A tryptophan stood out from a beta strand in the middle of this site, with further strands and a short loop around it. The target was a single-stranded DNA-binding protein from Selenomonas, and the binder was a nanobody. All the structures and effects on binding described here came from prediction, so they are plausible estimates and were never measured.

Target sequence: MNIWSGSGRLTKEPEVRYTKAGTCVCRLNIAVDDGYGEKKQTYFLPVTVWDKFGEVCSRSLVKGQKVTIAGKIAQHSYEKDGMKRSAIEIIAREVEFGEKPKGYTGSMDDDGREIPGHIVSDDDIPF

Starting nanobody: QVQLQESGGGLVQAGGSLRLSCAASGQTDSIYLMGWFRQAPGKEREFVALINFYNDRTYYADSVQGRFTISRDNAETTVYLQMNSLKPEDTAVYYCAANAFDPDDWDLDMNYWGQGTQVTVSS

This is the structural model for those sequences.
Amino acid sequence: MNIWSGSGRLTKEPEVRYTKAGTCVCRLNIAVDDGYGEKKQTYFLPVTVWDKFGEVCSRSLVKGQKVTIAGKIAQHSYEKDGMKRSAIEIIAREVEFGEKPKGYTGSMDDDGREIPGHIVSDDDIPF
Amino acid sequence: QVQLQESGGGLVQAGGSLRLSCAASGQTDSIYLMGWFRQAPGKEREFVALINFYNDRTYYADSVQGRFTISRDNAETTVYLQMNSLKPEDTAVYYCAANAFDPDDWDLDMNYWGQGTQVTVSS
């Protein structure tokens, strides 16, 4: 069983790239708080969102926006400067769009789909 | 470092089948995307098929959809391309390619390439 879920806020705008197949890959960098008061810890986690699911996230989410994510953890080993290192990323299955940051004018006056509580899922990813 | 080794190419008559294999070695736990590209003489290299290692989703060029199937071996970092109903226009050098994780260079250009294997489909 490989399950991660959590809520956080985007630390920057969604980043988007496309594979040679034309498939979207969206990176969400989120800050996740654990605890409160003087014992609060903040974790900065990279979240990867694939395919059409990633396209929706990239055009709908903005810096500072709250999200709730369900997915799994992937860990990678790599070398840098002759040293073996590892890094993790969250592979999202479901992203719930939360409230936009204060001062956001709600540029949803166009025909966008940026409504609070909108849930996007990737029904093709098994758990 | 990741190294890719293709096999399975050859000569086949139109309507026939071939199965290509690509074995990866080295730091293979960093691979998240693998697949196949091809290049016919005088043409640009073109996408054929990809498989996403995170979710096993597969992607195909329109020209091969329904005829080619990409798959992988869960026990080893090996991908396969089953090519059915082959046509003369499928004649090309087929290259295995992979993306491997790099935290300092997040782009989706294929990082690693095999040497290529020739597929020739005769009329």

Numbering runs sequentially along each chain rather than by an antibody scheme. In the starting model, the nanobody's CDR1 and CDR2 gathered around that tryptophan, target Trp50. CDR3 reached the target's Tyr78 and Lys80 on one side and its Arg17 and Val25 on the other, while framework Phe37 and Phe47 met the target loop at Lys20 and Ala21. Each trial mutated the incumbent, the best nanobody so far, and was judged against it.

## Trial 1: D29Y, S30E and Y54E

In CDR1, Asp29 hydrogen-bonded to target Ser77, and Ser30 grazed target His76 and Ser77. Tyr54 of CDR2 lay against the target's Trp50, Ala74, His76 and Ile91, with hydrogen bonds to His76 and Glu89 and a backbone one to Lys72.

The variant was predicted to come out behind the incumbent, and it could not be placed reliably. A glutamate in a partly hydrophobic spot beside target Glu89 was a plausible culprit, but the mutations could not be separated.

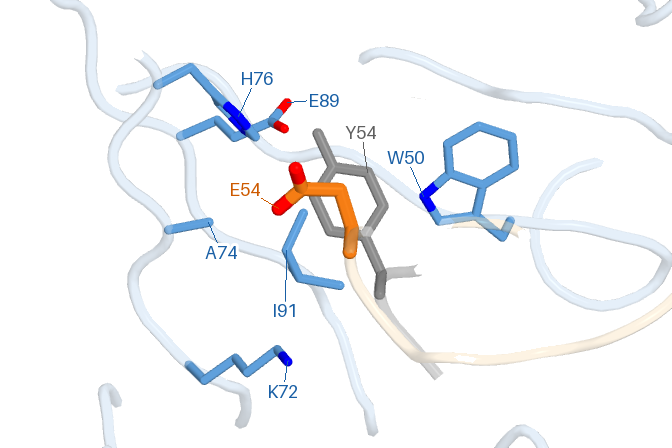
Y54E near target Trp50, His76, Glu89 and Ile91, with the old side chain gray, the new one orange and the target's residues blue. These views use one predicted model apiece and draw its polar contacts as dashes; the text goes by what most predictions agree on, which may be fewer bonds.

## Trial 2: F53W

Phe53 in CDR2 had no persistent contact with the target. Enlarging it to tryptophan weakened predicted binding and left the pose uncertain. The contacts offered no explanation.

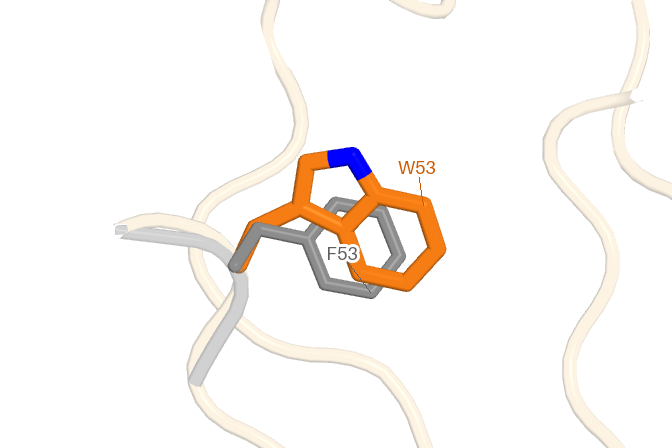
F53W, with no target residue near enough to be drawn.

## Trial 3: N55T

Asn55 in CDR2 only brushed target Asp51 and Asp122. Threonine here was predicted to preserve affinity, and the incumbent stayed.

Thr55 settled against target Trp50, and the nanobody's Tyr32 gained contact with target His76 and a hydrogen bond to Glu89. Meanwhile Tyr54 gave up Trp50 and its own bond to Glu89, and Leu108 left target Tyr18. The gains and losses apparently cancelled.

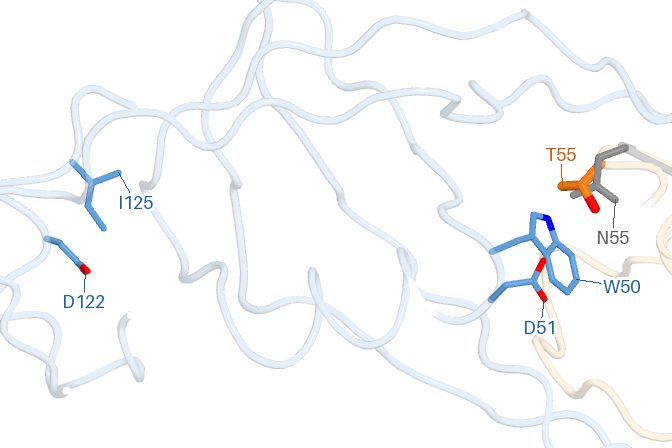
N55T beside target Trp50, Asp51 and Asp122.

## Trial 4: P103V

Pro103 in CDR3 rested on target Tyr78. The computed effect of valine was negative, and no dependable pose emerged. Proline both sits well on aromatic rings and restrains the backbone, so valine may have cost some fit and some loop rigidity.

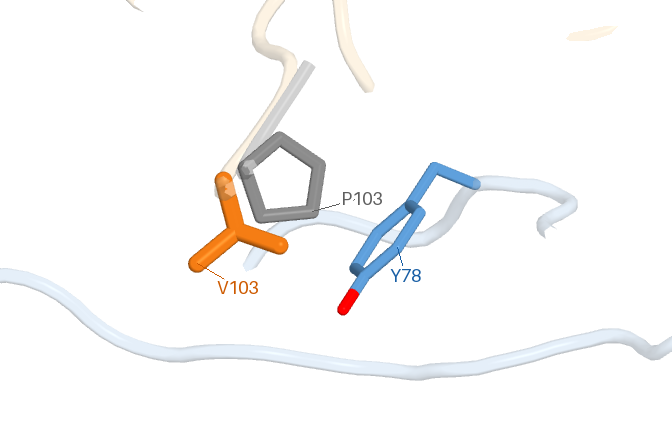
P103V next to target Tyr78.

## Trial 5: Y54W

This trial changed Tyr54 alone, where it nestled among the target's Trp50, Ala74, His76 and Ile91 and hydrogen-bonded to His76 and Glu89. The predicted verdict was impairment, with no trustworthy placement. Tryptophan is bulkier and lacks the hydroxyl, so this spot probably needed tyrosine's size or polar tip as well as an aromatic ring.

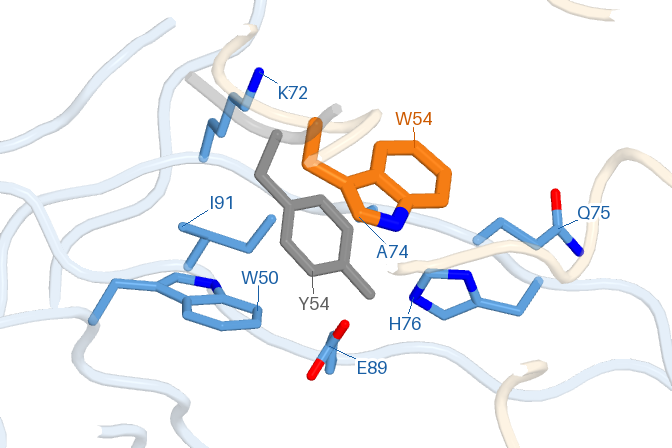
Y54W among target Trp50, Ala74, His76, Glu89 and Ile91.

## Trial 6: D29T, R57D and W106R

Asp29 bonded to target Ser77, and Arg57 of CDR2 formed salt bridges with target Asp51 and Asp122. Trp106 of CDR3 spread across the target's Glu15, Arg17, Val25, Cys26 and Arg27.

The modelled variant fell behind the incumbent, and its position on the target was unresolved. It would have set an aspartate against aspartates and an arginine between arginines. Repulsion seemed likely, though no single mutation could be blamed.

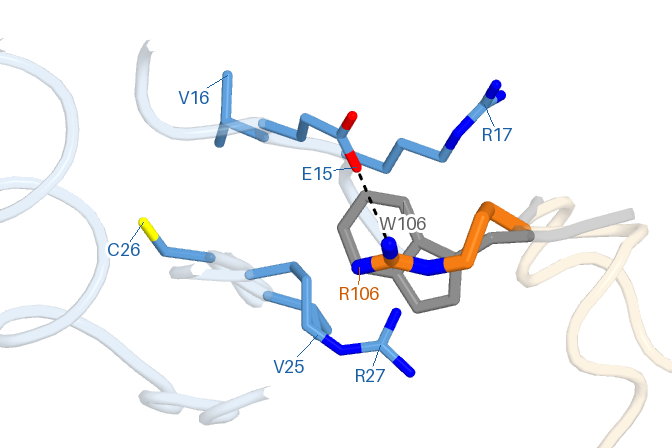
W106R over target Glu15, Arg17, Val25 and Arg27.

## Trial 7: D104Q

Asp104 in CDR3 made a salt bridge with target Lys80. Glutamine weakened binding in the prediction, and the complex became ill-defined. An amide can hydrogen-bond but carries no charge, which suggested that the ion pair helped hold the loop down.

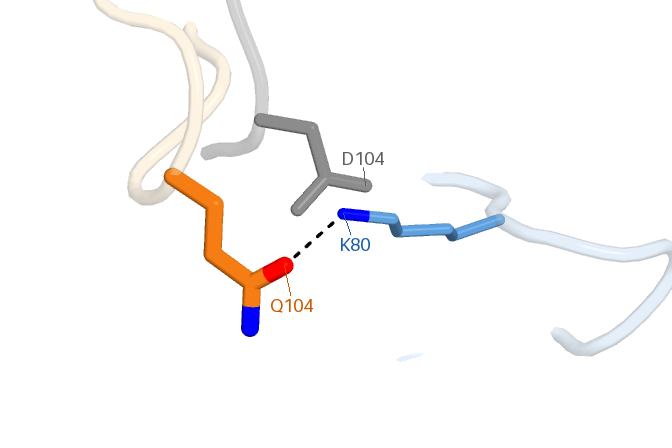
D104Q opposite target Lys80.

## Trial 8: L33I

Leu33 in CDR1 touched target Thr19 and Trp50. Its isomer was predicted to reduce affinity and gave no credible pose. With size and hydrophobicity unchanged, shape was the likely issue, since isoleucine branches closer to the backbone.

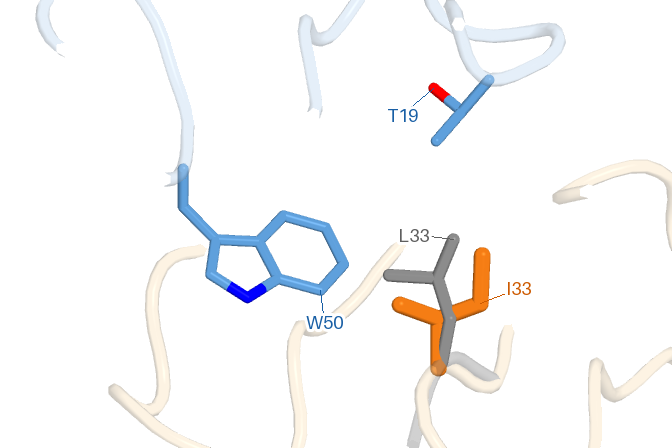
L33I with target Thr19 and Trp50.

## Trial 9: L50R

The nanobody's Leu50, in CDR2, leaned on target Ala21. Arginine had a negative effect on computed binding, and the model failed to settle on an arrangement. A long, charged side chain was probably hard to accommodate at this small nonpolar contact.

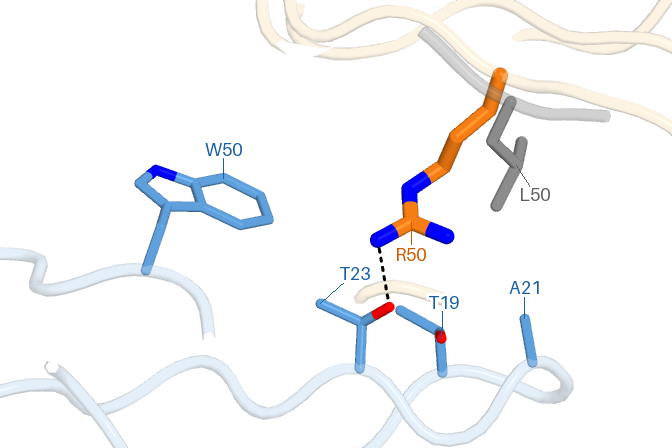
L50R near target Thr19, Ala21, Thr23 and Trp50.

## Trial 10: F101P, D104Y and D109V

All these mutations lay in CDR3. Phe101 contacted target His76 and Ala87, Asp104 paired with Lys80, and Asp109 skimmed Lys20.

The expected verdict was impairment, and the pose was unreliable. Losing the Lys80 salt bridge might have sufficed, as trial 7 suggested, but the missing ring and the new proline's backbone constraint could also have contributed.

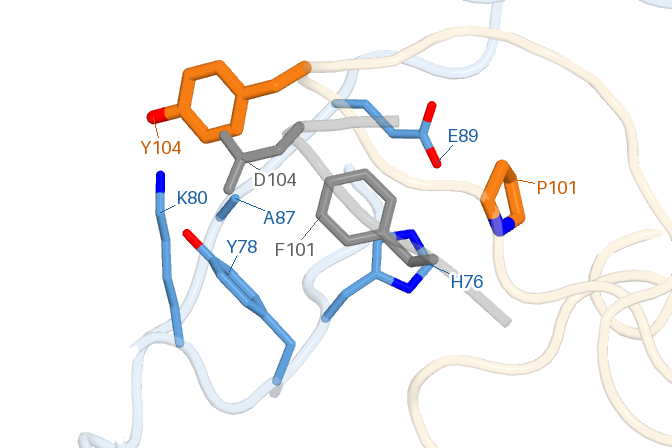
D104Y and F101P laid onto the earlier design's pose, near target His76, Tyr78, Lys80 and Ala87.

## Trial 11: N55T, W106F and L108A

Asn55 sat loosely by target Asp51 and Asp122, Trp106 covered the patch around target Arg17 and Arg27, and Leu108 of CDR3 touched the target's Arg17, Tyr18, Thr19 and Val25.

This variant came out ahead in the prediction and became the incumbent. Thr55 again met target Trp50. Phe106 kept the tryptophan's partners, added Val16 and made a backbone hydrogen bond to Arg17, while Ala108 retained only Thr19. Elsewhere, Tyr54 pressed against target Glu89, Leu33 lost target Thr19, and Leu50 lost target Ala21.

Smaller side chains may have let the CDR3 backbone approach the target strand. Since N55T alone had been neutral, the gain presumably involved the CDR3 mutations, though neither was isolated.

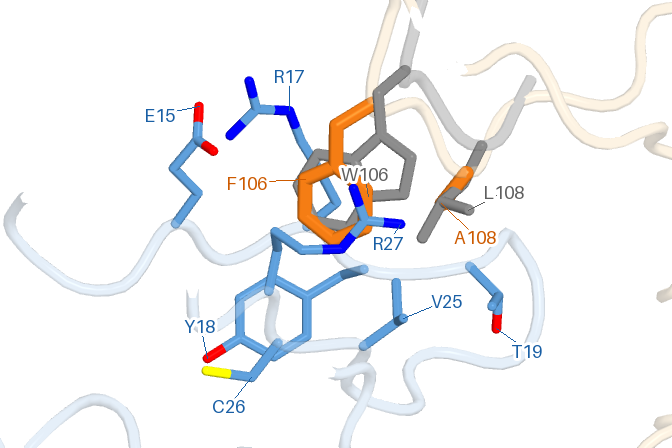
W106F and L108A along target Glu15, Arg17, Tyr18, Thr19, Val25 and Arg27.

## Trial 12: F53W

The mutation from trial 2 was tried on the new incumbent, where Phe53 still lacked a lasting target contact. This time it improved predicted binding and was carried forward.

Trp53 made no stable contact either, but its surroundings shifted. In CDR1, Gln27 reached target Ser77, and Asp29 and Tyr32 reached target His76. Tyr54 lost its contact with Trp50 and its hydrogen bonds to His76 and Glu89. The larger ring may have repositioned the loops in a way that paid off only alongside the trial 11 mutations, though the contacts did not show why.

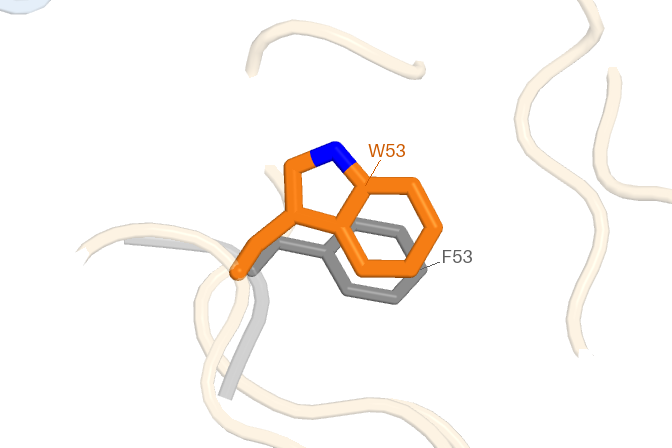
F53W, without any target residue in drawing range.

## Trial 13: N99L

Asn99 in CDR3 made only glancing contact with target Trp50. Leucine was predicted to enhance affinity, and it joined the incumbent.

Leu99 touched Trp50 just as lightly, so new contacts did not explain the gain. A nonpolar side chain might have suited the edge of the indole better, or steadied the base of the loop.

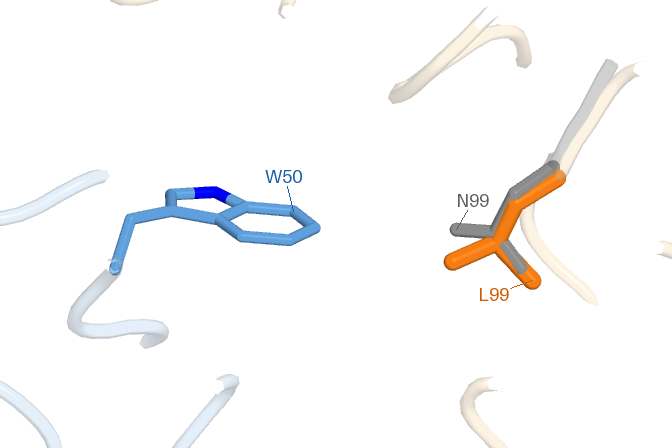
N99L near target Trp50.

## Trial 14: F101Y

Phe101 now lay against the target's His76, Tyr78 and Ala87. The computed effect of tyrosine was neutral, and the incumbent kept phenylalanine. Tyr101 had the same neighbours and gained no hydrogen bond, so the ring seemed to do the work.

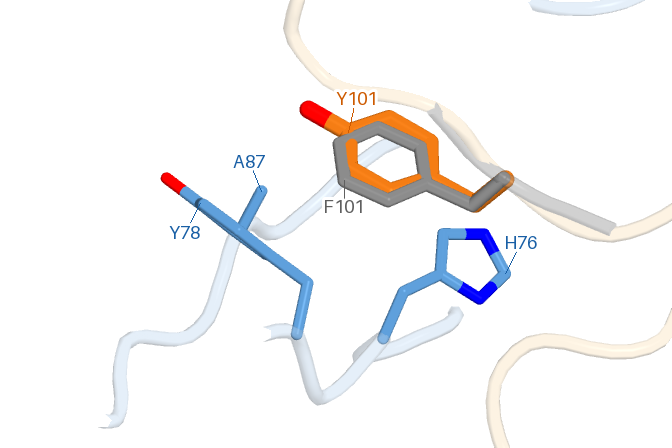
F101Y against target His76, Tyr78 and Ala87.

## Trial 15: Y59R

Tyr59 in CDR2 lay across the target's Ala21, Thr23 and Asp51 and hydrogen-bonded to Asp51. For arginine, the predicted verdict was severe impairment, and the incumbent stood.

Arg59 touched Ala21 and bonded to its backbone, but it lost Thr23 and formed no salt bridge with Asp51. The nanobody's Arg57 gained a bond to the backbone of target Asp122, while Leu33 and Phe37 parted from target Thr19 and Lys20. Tyrosine's rigid ring probably supported this loop and aimed its hydroxyl in a way a flexible arginine could not.

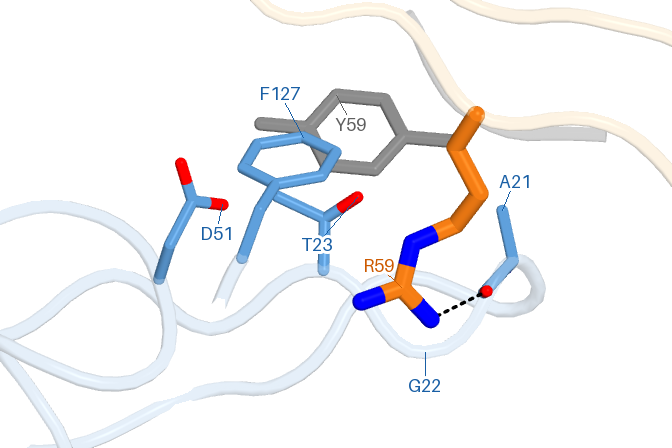
Y59R near target Ala21, Thr23 and Asp51.

## The resulting design

The overall best came from trial 13 and carried F53W, N55T, N99L, W106F and L108A. It was predicted to bind far better than the starting nanobody, with a confidently modelled interface.

Final nanobody: QVQLQESGGGLVQAGGSLRLSCAASGQTDSIYLMGWFRQAPGKEREFVALINWYTDRTYYADSVQGRFTISRDNAETTVYLQMNSLKPEDTAVYYCAALAFDPDDFDADMNYWGQGTQVTVSS

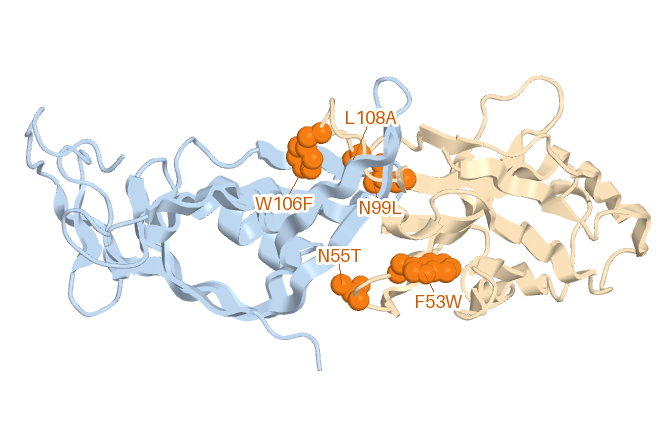
The whole final complex, with the target pale blue, the nanobody pale orange and the side chains that differ from the start as orange spheres.

## What the target wants

Around target Trp50, the predictions favored a largely nonpolar rim of Tyr32, Leu33 and Thr55, with Leu99 nearby. Toward target His76, they favored Tyr54 reaching Ala74 and Ile91, Tyr32 bonding to His76 and Glu89, and Asp29 bonding to Ser77. Behind these contacts, Trp53 helped only in the later background.

In CDR3, they favored phenylalanine or tyrosine at 101, proline at 103 against target Tyr78, and aspartate at 104 for target Lys80. Phe106 with a small Ala108 suited the strand around target Arg17. Target Asp51 was served by Arg57 and especially Tyr59, while the framework phenylalanines cradled the target's Lys20 and Ala21.

The predictions argued against arginine at nanobody positions 50 and 59, tryptophan at 54, isoleucine at 33, valine at 103 and loss of the charge at 104. Less certainly, since these changes came only in groups, they disfavored placing like charges opposite the target's own.